Q: What surface does the binder cover on this DUF2496 domain-containing protein from an unclassified Mesorhizobium?

Target: MSSDEDLDLLMDAVSEHMDIASQAGVPADEVVDVVMLASARFLIDKMPVDQVLVVLRKACDDLQLRMPQMKENPEVKH

Starting binder, an 83-residue minibinder: SEEIREEVKEFIEFLRDMLEELKEEVPEDNEEANRMLKRAERRINEFEDYVNNNPDASEEELKLVEIMLLLIQMMLLMVKMMI

Computed backbone of the complex, before any changes:
Amino acid sequence: MSSDEDLDLLMDAVSEHMDIASQAGVPADEVVDVVMLASARFLIDKMPVDQVLVVLRKACDDLQLRMPQMKENPEVKH
Amino acid sequence: SEEIREEVKEFIEFLRDMLEELKEEVPEDNEEANRMLKRAERRINEFEDYVNNNPDASEEELKLVEIMLLLIQMMLLMVKMMI
């Protein structure tokens, strides 16, 4: 169902609502927490728990791979 | 179910180790990162208490706890990105 266009629109909508909450005075850590909890609830409602675990484990792995950990010169900086 | 329960306990310990490492790395004047660490710590404590207080928790319930622990892991990874 999703396309790259739909995902870009979703990203914009989520970011806009997070910005609205921030402007209303919600601290950023609470905004992030709510979005994460809402995401987990959405997944639990749509798929079996075992699949939710697969999705979230992959998300954590992907996030960890994007961490800037290259100050030790792992010979990838060109 | 005892196997999953042990996995959950090991994951909690992993997250505590990560939390303690981050507490040493995050500057005290970084208010947002420190609030996220305090929130993560509170969540870790709550789920540890749940697991300890529910020795007969079902496999399904323990998998739900694991989902929440993954959210905590994501929060801690975000703190690492902020520093």
């Amino acid at each position: 169902m999703s396309s790259d266009e739909d995902l870009d629109l979703l990203m914009d909508a989520v970011s806009e609502h997070m910005d609205i909450a921030s402007q209303a005075g919600v601290p950023a850590d609470e905004v992030v927490d709510v979005v994460m909890l809402a995401s987990a609830r959405f997944l639990i409602d749509k798929m079996p728990v075992d699949q939710v675990l697969v999705v979230l484990r992959k998300a954590c792995d992907d996030l960890q791979l994007r961490m800037p950990q290259m100050k030790e010169n792992p010979e990838v900086k060109h | 179910s005892e196997e999953i329960r042990e996995e959950v306990k090991e994951f909690i310990e992993f997250l505590r180790d990560m939390l303690e490492e981050l507490k040493e790395e995050v500057p005290e004047d970084n208010e947002e990162a420190n609030r996220m660490l305090k929130r993560a710590e509170r969540r870790i404590n709550e789920f540890e208490d749940y697991v300890n207080n529910n020795p007969d928790a079902s496999e399904e319930e323990l998998k739900l706890v694991e989902i929440m622990l993954l959210l905590i892991q994501m929060m801690l990874l975000m703190v690492k990105m902020m520093i």

A: It covers a largely helical, hydrophobic face with charged edges. The binder's third helix lies along target M36, L37, A40, L53, L56, C60 and L63, while arginines on its second helix meet the target's acidic D29, E30 and D33. All structures and binding outcomes here are predicted, not measured.

Q: How does the binder's M78F variant compare with the starting design in affinity?

A: It is predicted to outperform it, and becomes the reference, the best design so far. On the third helix, phenylalanine meets target V32 and M36 just as methionine does. The rigid ring may fill that hydrophobic spot better, although binder M68 and M75 lose their contacts with target L37 and D33.

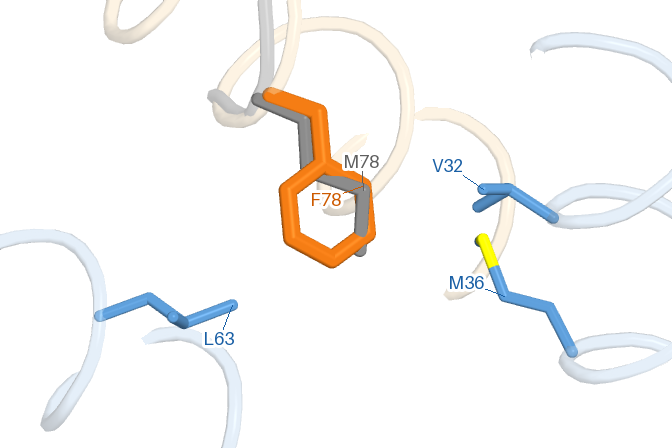
M78F beside target V32, M36 and L63, with the old side chain gray, the new one orange and target residues blue. The close-ups each come from a single predicted structure, whose polar contacts are dashed; the description keeps to bonds found in a majority of the models.

Q: If the N52D variant were built, would it beat the reference?

A: Probably not; they are predicted to be even. Neither residue at this second-helix position holds a contact with the target, so the added charge has no partner there. The reference stays.

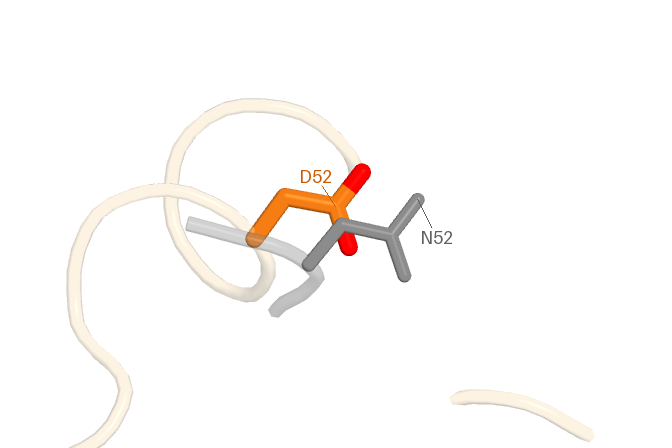
N52D, with no target residue close enough to draw.

Q: Does E32V hurt binding?

A: No, it is predicted to help, and is carried forward. The second-helix glutamate skims target A28 and D29, and valine only brushes D29. The likely benefit is the removal of a negative charge beside an acidic patch.

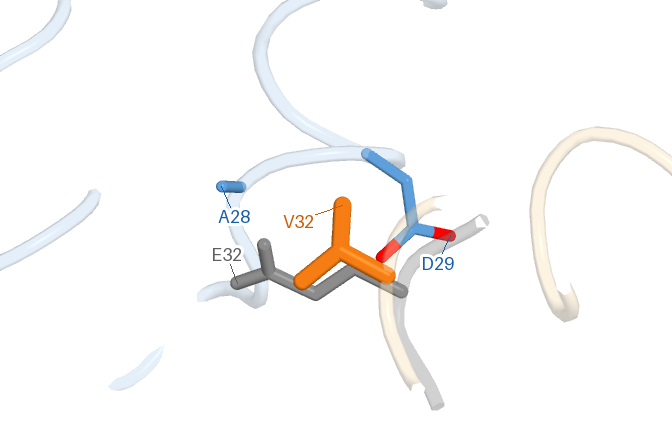
E32V near target A28 and D29.

Q: How does V32F compare at that same position?

A: Its predicted binding falls short, so valine stays. Phenylalanine makes fuller contact with target A28 and D29, and binder R39 gains a salt bridge to target E30. Those gains don't explain the loss, though a bulky ring may suit this polar edge poorly.

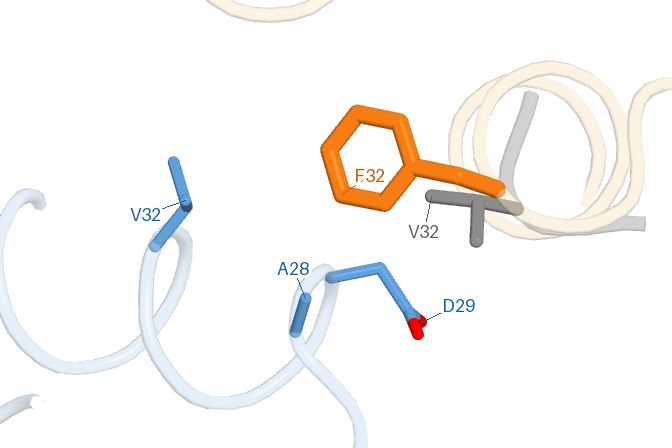
V32F near target A28, D29 and V32.

Q: Would a variant with Q73K, M75K and I83L beat the reference?

A: Probably not; it is predicted to fall short. On the third helix, K73 keeps glutamine's contact with target C60, and K75 stays against target M36 while adding a salt bridge to D33. Terminal L83 merely grazes target M70. Meanwhile, binder R39 and R43 lose contacts with D33, so the lysine may be displacing existing partners, but the mutations aren't separated here.

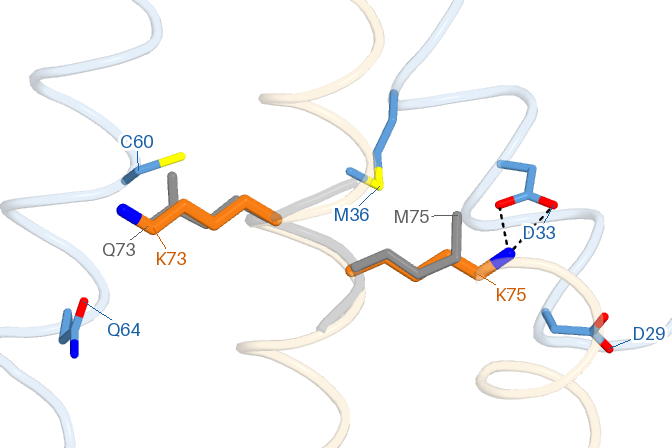
M75K and Q73K with target D29, D33, M36, C60 and Q64.

Q: Does K63A weaken binding?

A: No, predicted binding is essentially unchanged. The third-helix lysine lies against target V49, D50 and L53 and forms a salt bridge with D50, whereas alanine just brushes V49 and L53. That bridge seems dispensable, perhaps because exposed charges are already well served by water. The reference keeps its lysine.

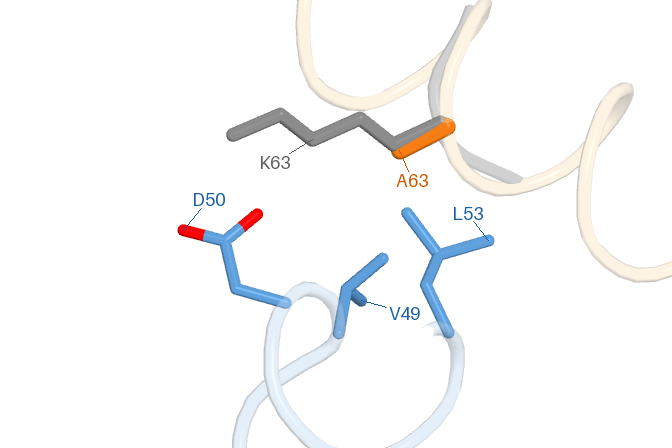
K63A beside target V49, D50 and L53.

Q: How do R43W, E66D and I67V together compare with the reference?

A: They are predicted to fall short. Binder W43 trades a salt bridge with target D33 for contact with L37. The shorter D66 still meets target L53 but loses the bridge to R57. V67 keeps target V52 and L53 while giving up I44 and L56, though binder L64 and L70 pick up I44 and L53, respectively. The lost charge pairs may matter, but no single mutation can be blamed.

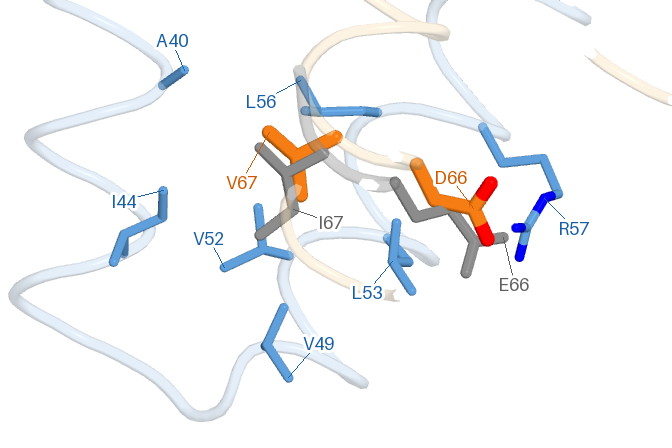
I67V and E66D with target A40, I44, V49, V52, L53, L56 and R57.

Q: Would I83L alone beat the reference?

A: Probably not; the predictions put them level. Neither side chain at the binder's tip holds on to the target. This suggests that the earlier setback with Q73K and M75K comes from one or both lysines.

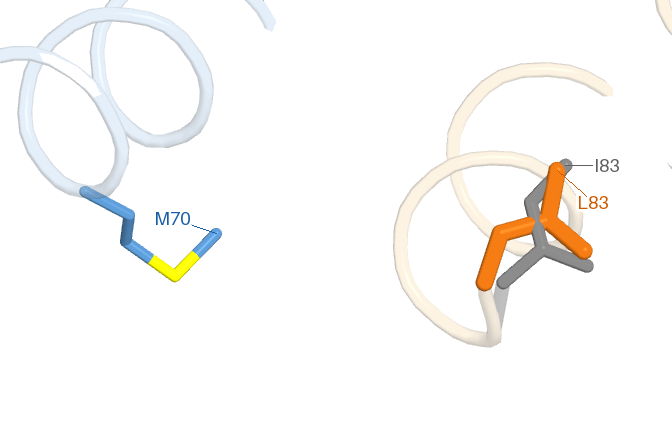
I83L near target M70.

Q: Does combining E7K, M68L and L71I hurt binding?

A: Yes, it is predicted to. Binder position 7, on the first helix, stays clear of the target, and position 68 skims target L37 either way. Isoleucine at 71 keeps target M36 and A40 but loses L37, and binder K63 loses some contact with target D50. Branching near the backbone may fit worse at 71, though that mutation isn't isolated.

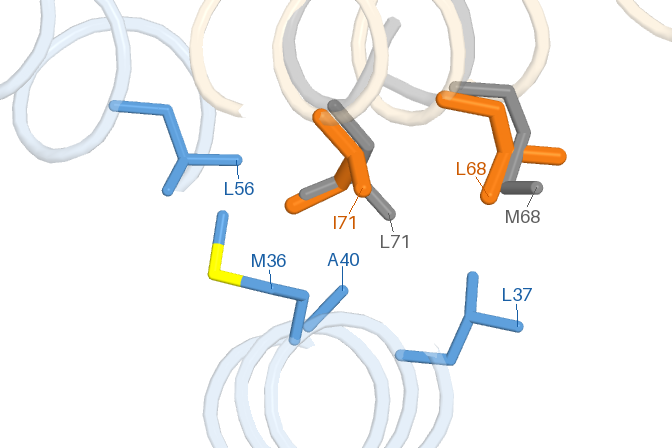
L71I and M68L with target M36, L37, A40 and L56.

Q: How does P55D compare?

A: It closely matches the reference in predicted affinity. Neither proline nor aspartate in this binder loop engages the target, and proline stays.

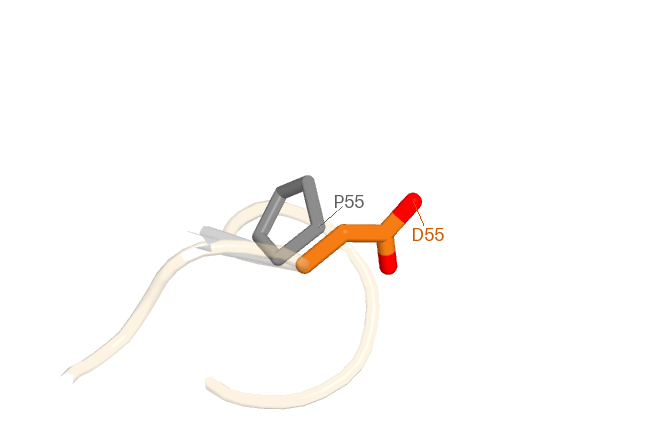
P55D, with no target residue near enough to show.

Q: Would E25M, L64S and M74I together come out ahead?

A: Probably not; they are expected to tie with the reference. Binder position 25 makes no lasting target contact, and S64 drops leucine's faint touch on target I44 and V49. In the middle of the interface, I74 keeps target M36, C60 and L63 but loses L56. Binder L71 picks up L56 and I67 gains target V49, so neighbors may compensate.

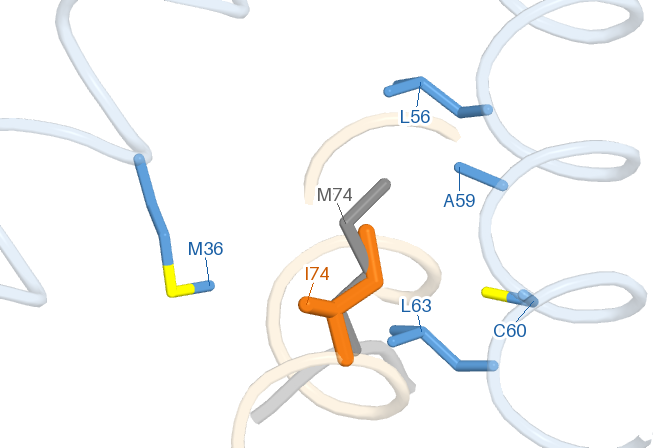
M74I among target M36, L56, A59, C60 and L63.

Q: Do M36L, L70M and M74T together hurt binding?

A: Yes, predicted binding is far worse, and no reliable bound arrangement emerges. In the reference, binder M36 rests on target D29, L70 on target L56 and R57, and M74 on target M36, L56, C60 and L63. Small, polar threonine in that hydrophobic center is a plausible cause, but there are no dependable new contacts to check, and the other mutations may contribute.

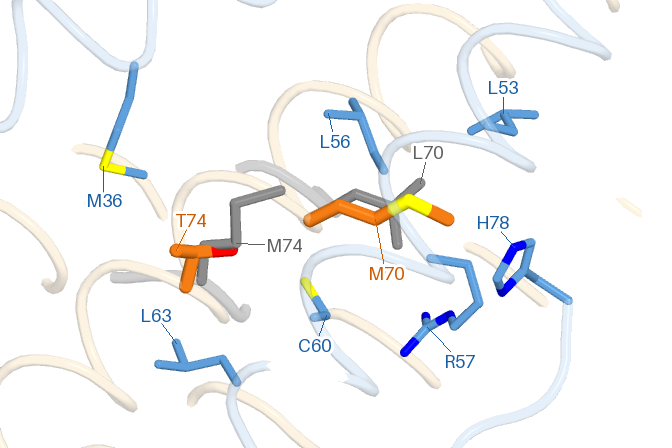
L70M and M74T with target M36, L53, L56, R57, C60, L63 and H78.

Q: How does E21N compare with the reference?

A: Their predicted affinities are much the same. This first-helix position has no stable target contact before or after, so losing the charge appears to matter little.

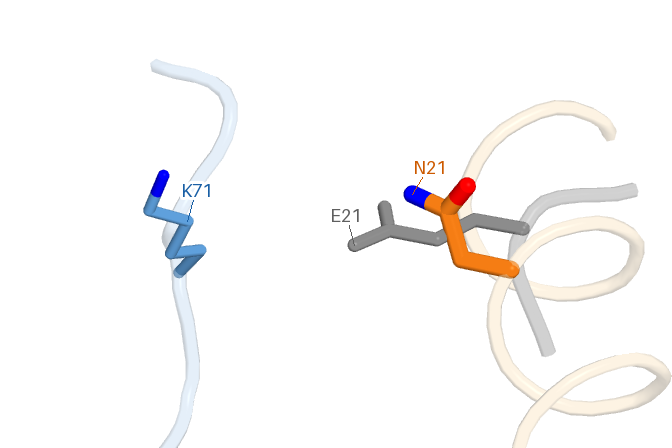
E21N near target K71.

Q: Would K80N beat the reference?

A: Probably not; they are modelled as even. Near the end of the third helix, lysine touches target M67, while asparagine touches target M70 instead. Binder M74 also loses target L56, at no evident cost.

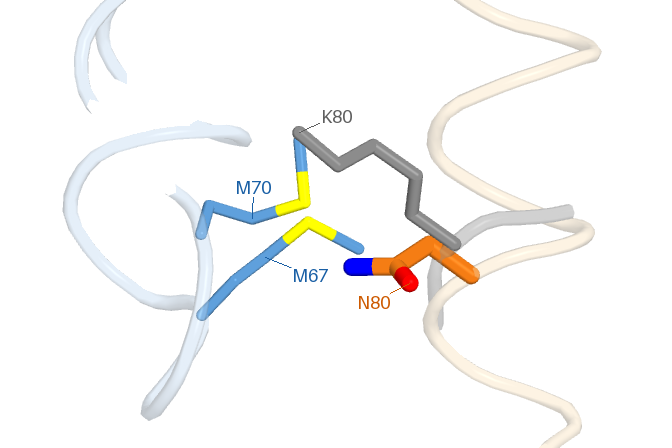
K80N beside target M67 and M70.

Q: Does a variant with R43M, L70Y and I83D suffer in binding?

A: Yes, it is predicted to bind less well. Binder M43 loses the salt bridge to target D33, and position 83 remains out of contact. Tyrosine at 70 adds target L53 and C60 to leucine's L56 and R57, but binder E66 loses its bridge to R57 and L71 loses target L37. The ring may crowd its neighbors, or the missing arginine may be the cost.

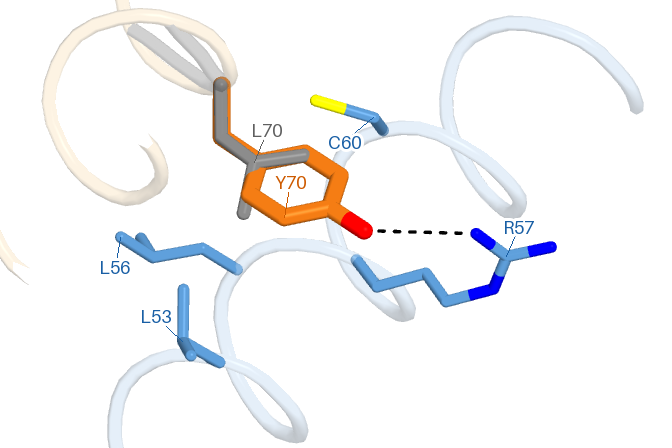
L70Y against target L53, L56, R57 and C60.

Q: How does E66Q compare?

A: It is predicted to match the reference closely. Glutamate lies against target L53 and pairs with R57, while neutral glutamine only grazes both. Binder I67 and M74 also lose target L56. Like the bridge from binder K63, this one seems optional.

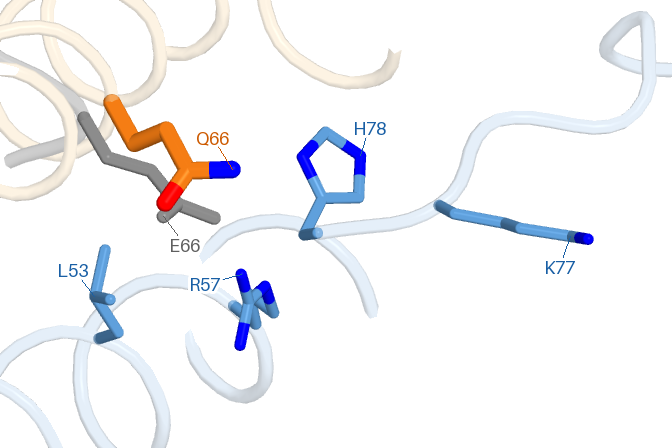
E66Q with target L53, R57, K77 and H78.

Q: Would M18R, I67V and Q73R together beat the reference?

A: Most likely, yes; predicted binding improves, and all three are carried forward. Binder R73 keeps target C60 and adds a salt bridge to D61 and a hydrogen bond to Q64. V67 again gives up target I44 and L56, and position 18 stays out of contact. Binder L70 gains target L53, while M74 loses L56. Arginine's reach and polar bonds, which the earlier K73 doesn't make, offer the likeliest explanation, but no variant isolates it.

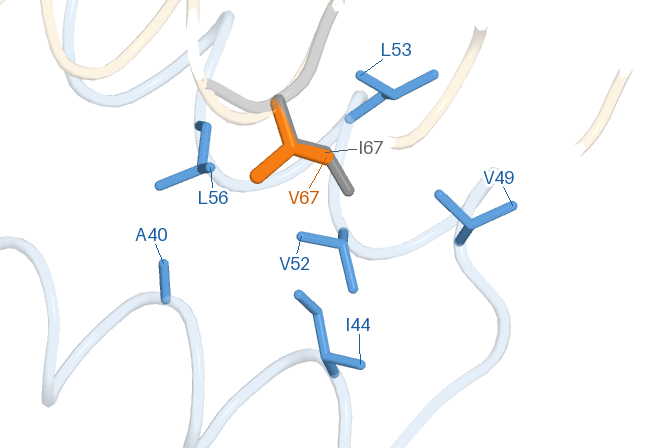
I67V with target A40, I44, V49, V52, L53 and L56.

Q: Do R35N, R43P and L71M together hurt binding?

A: Yes, they are predicted to, so the reference stands. Binder N35 still touches target D29 but loses the salt bridge. P43 loses the bridge to target D33 and may distort the second helix. M71 keeps target M36 and A40 while swapping L37 for L56. Binder V32 slips off D29, though R39 and M75 gain contact with target E30 and D33. A weaker hold on the acidic patch is a reasonable reading, with individual effects unresolved.

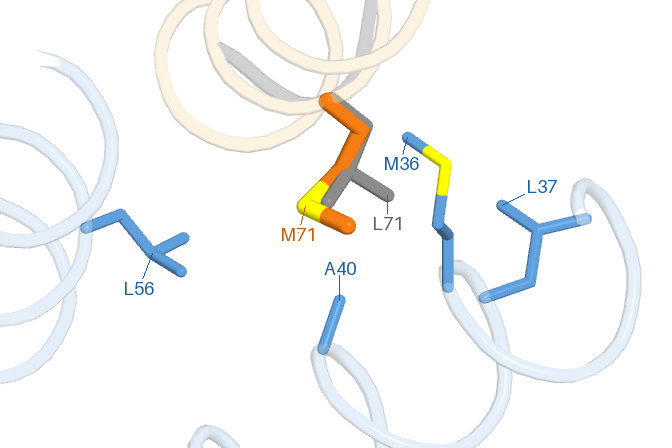
L71M among target M36, L37, A40 and L56.

Q: Which design is best overall?

A: The one carrying M18R, E32V, I67V, Q73R and M78F. It is predicted to bind far better than the starting design, with a confidently modelled interface.

Final binder: SEEIREEVKEFIEFLRDRLEELKEEVPEDNEVANRMLKRAERRINEFEDYVNNNPDASEEELKLVEVMLLLIRMMLLFVKMMI

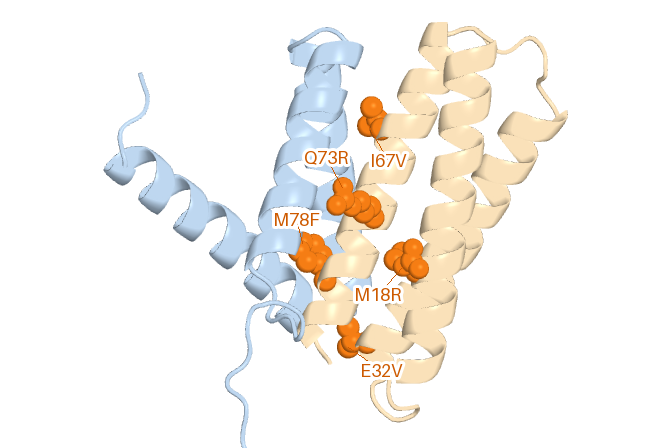
The final complex, with the target pale blue, the binder pale orange and the side chains that differ from the start as orange spheres.

Q: What does this target want from a binder?

A: The predictions favor a hydrophobic stripe on the binder's third helix, formed by V67, L70, L71, M74, L77, F78 and M81, covering the target from V32 and M36 across to L53, C60 and M67. Phenylalanine at 78 has direct support. Binder position 74 appears to accept methionine or isoleucine, and leucine is the safest choice at 70 and 71.

Beside the stripe, they favor binder arginines at 35, 39 and 43 facing target D29 and D33, a small neutral residue at 32, and probably arginine at 73 facing target D61 and Q64. The salt bridges from binder 63 and 66 can each go with little predicted effect, and single mutations at 21, 52, 55, 80 and 83 change little.

Avoid an acidic or bulky aromatic residue at binder position 32. On weaker evidence, because these mutations only appear in combinations, also avoid replacing R43, adding lysine at both 73 and 75, or putting a small polar residue at 74 in the hydrophobic center.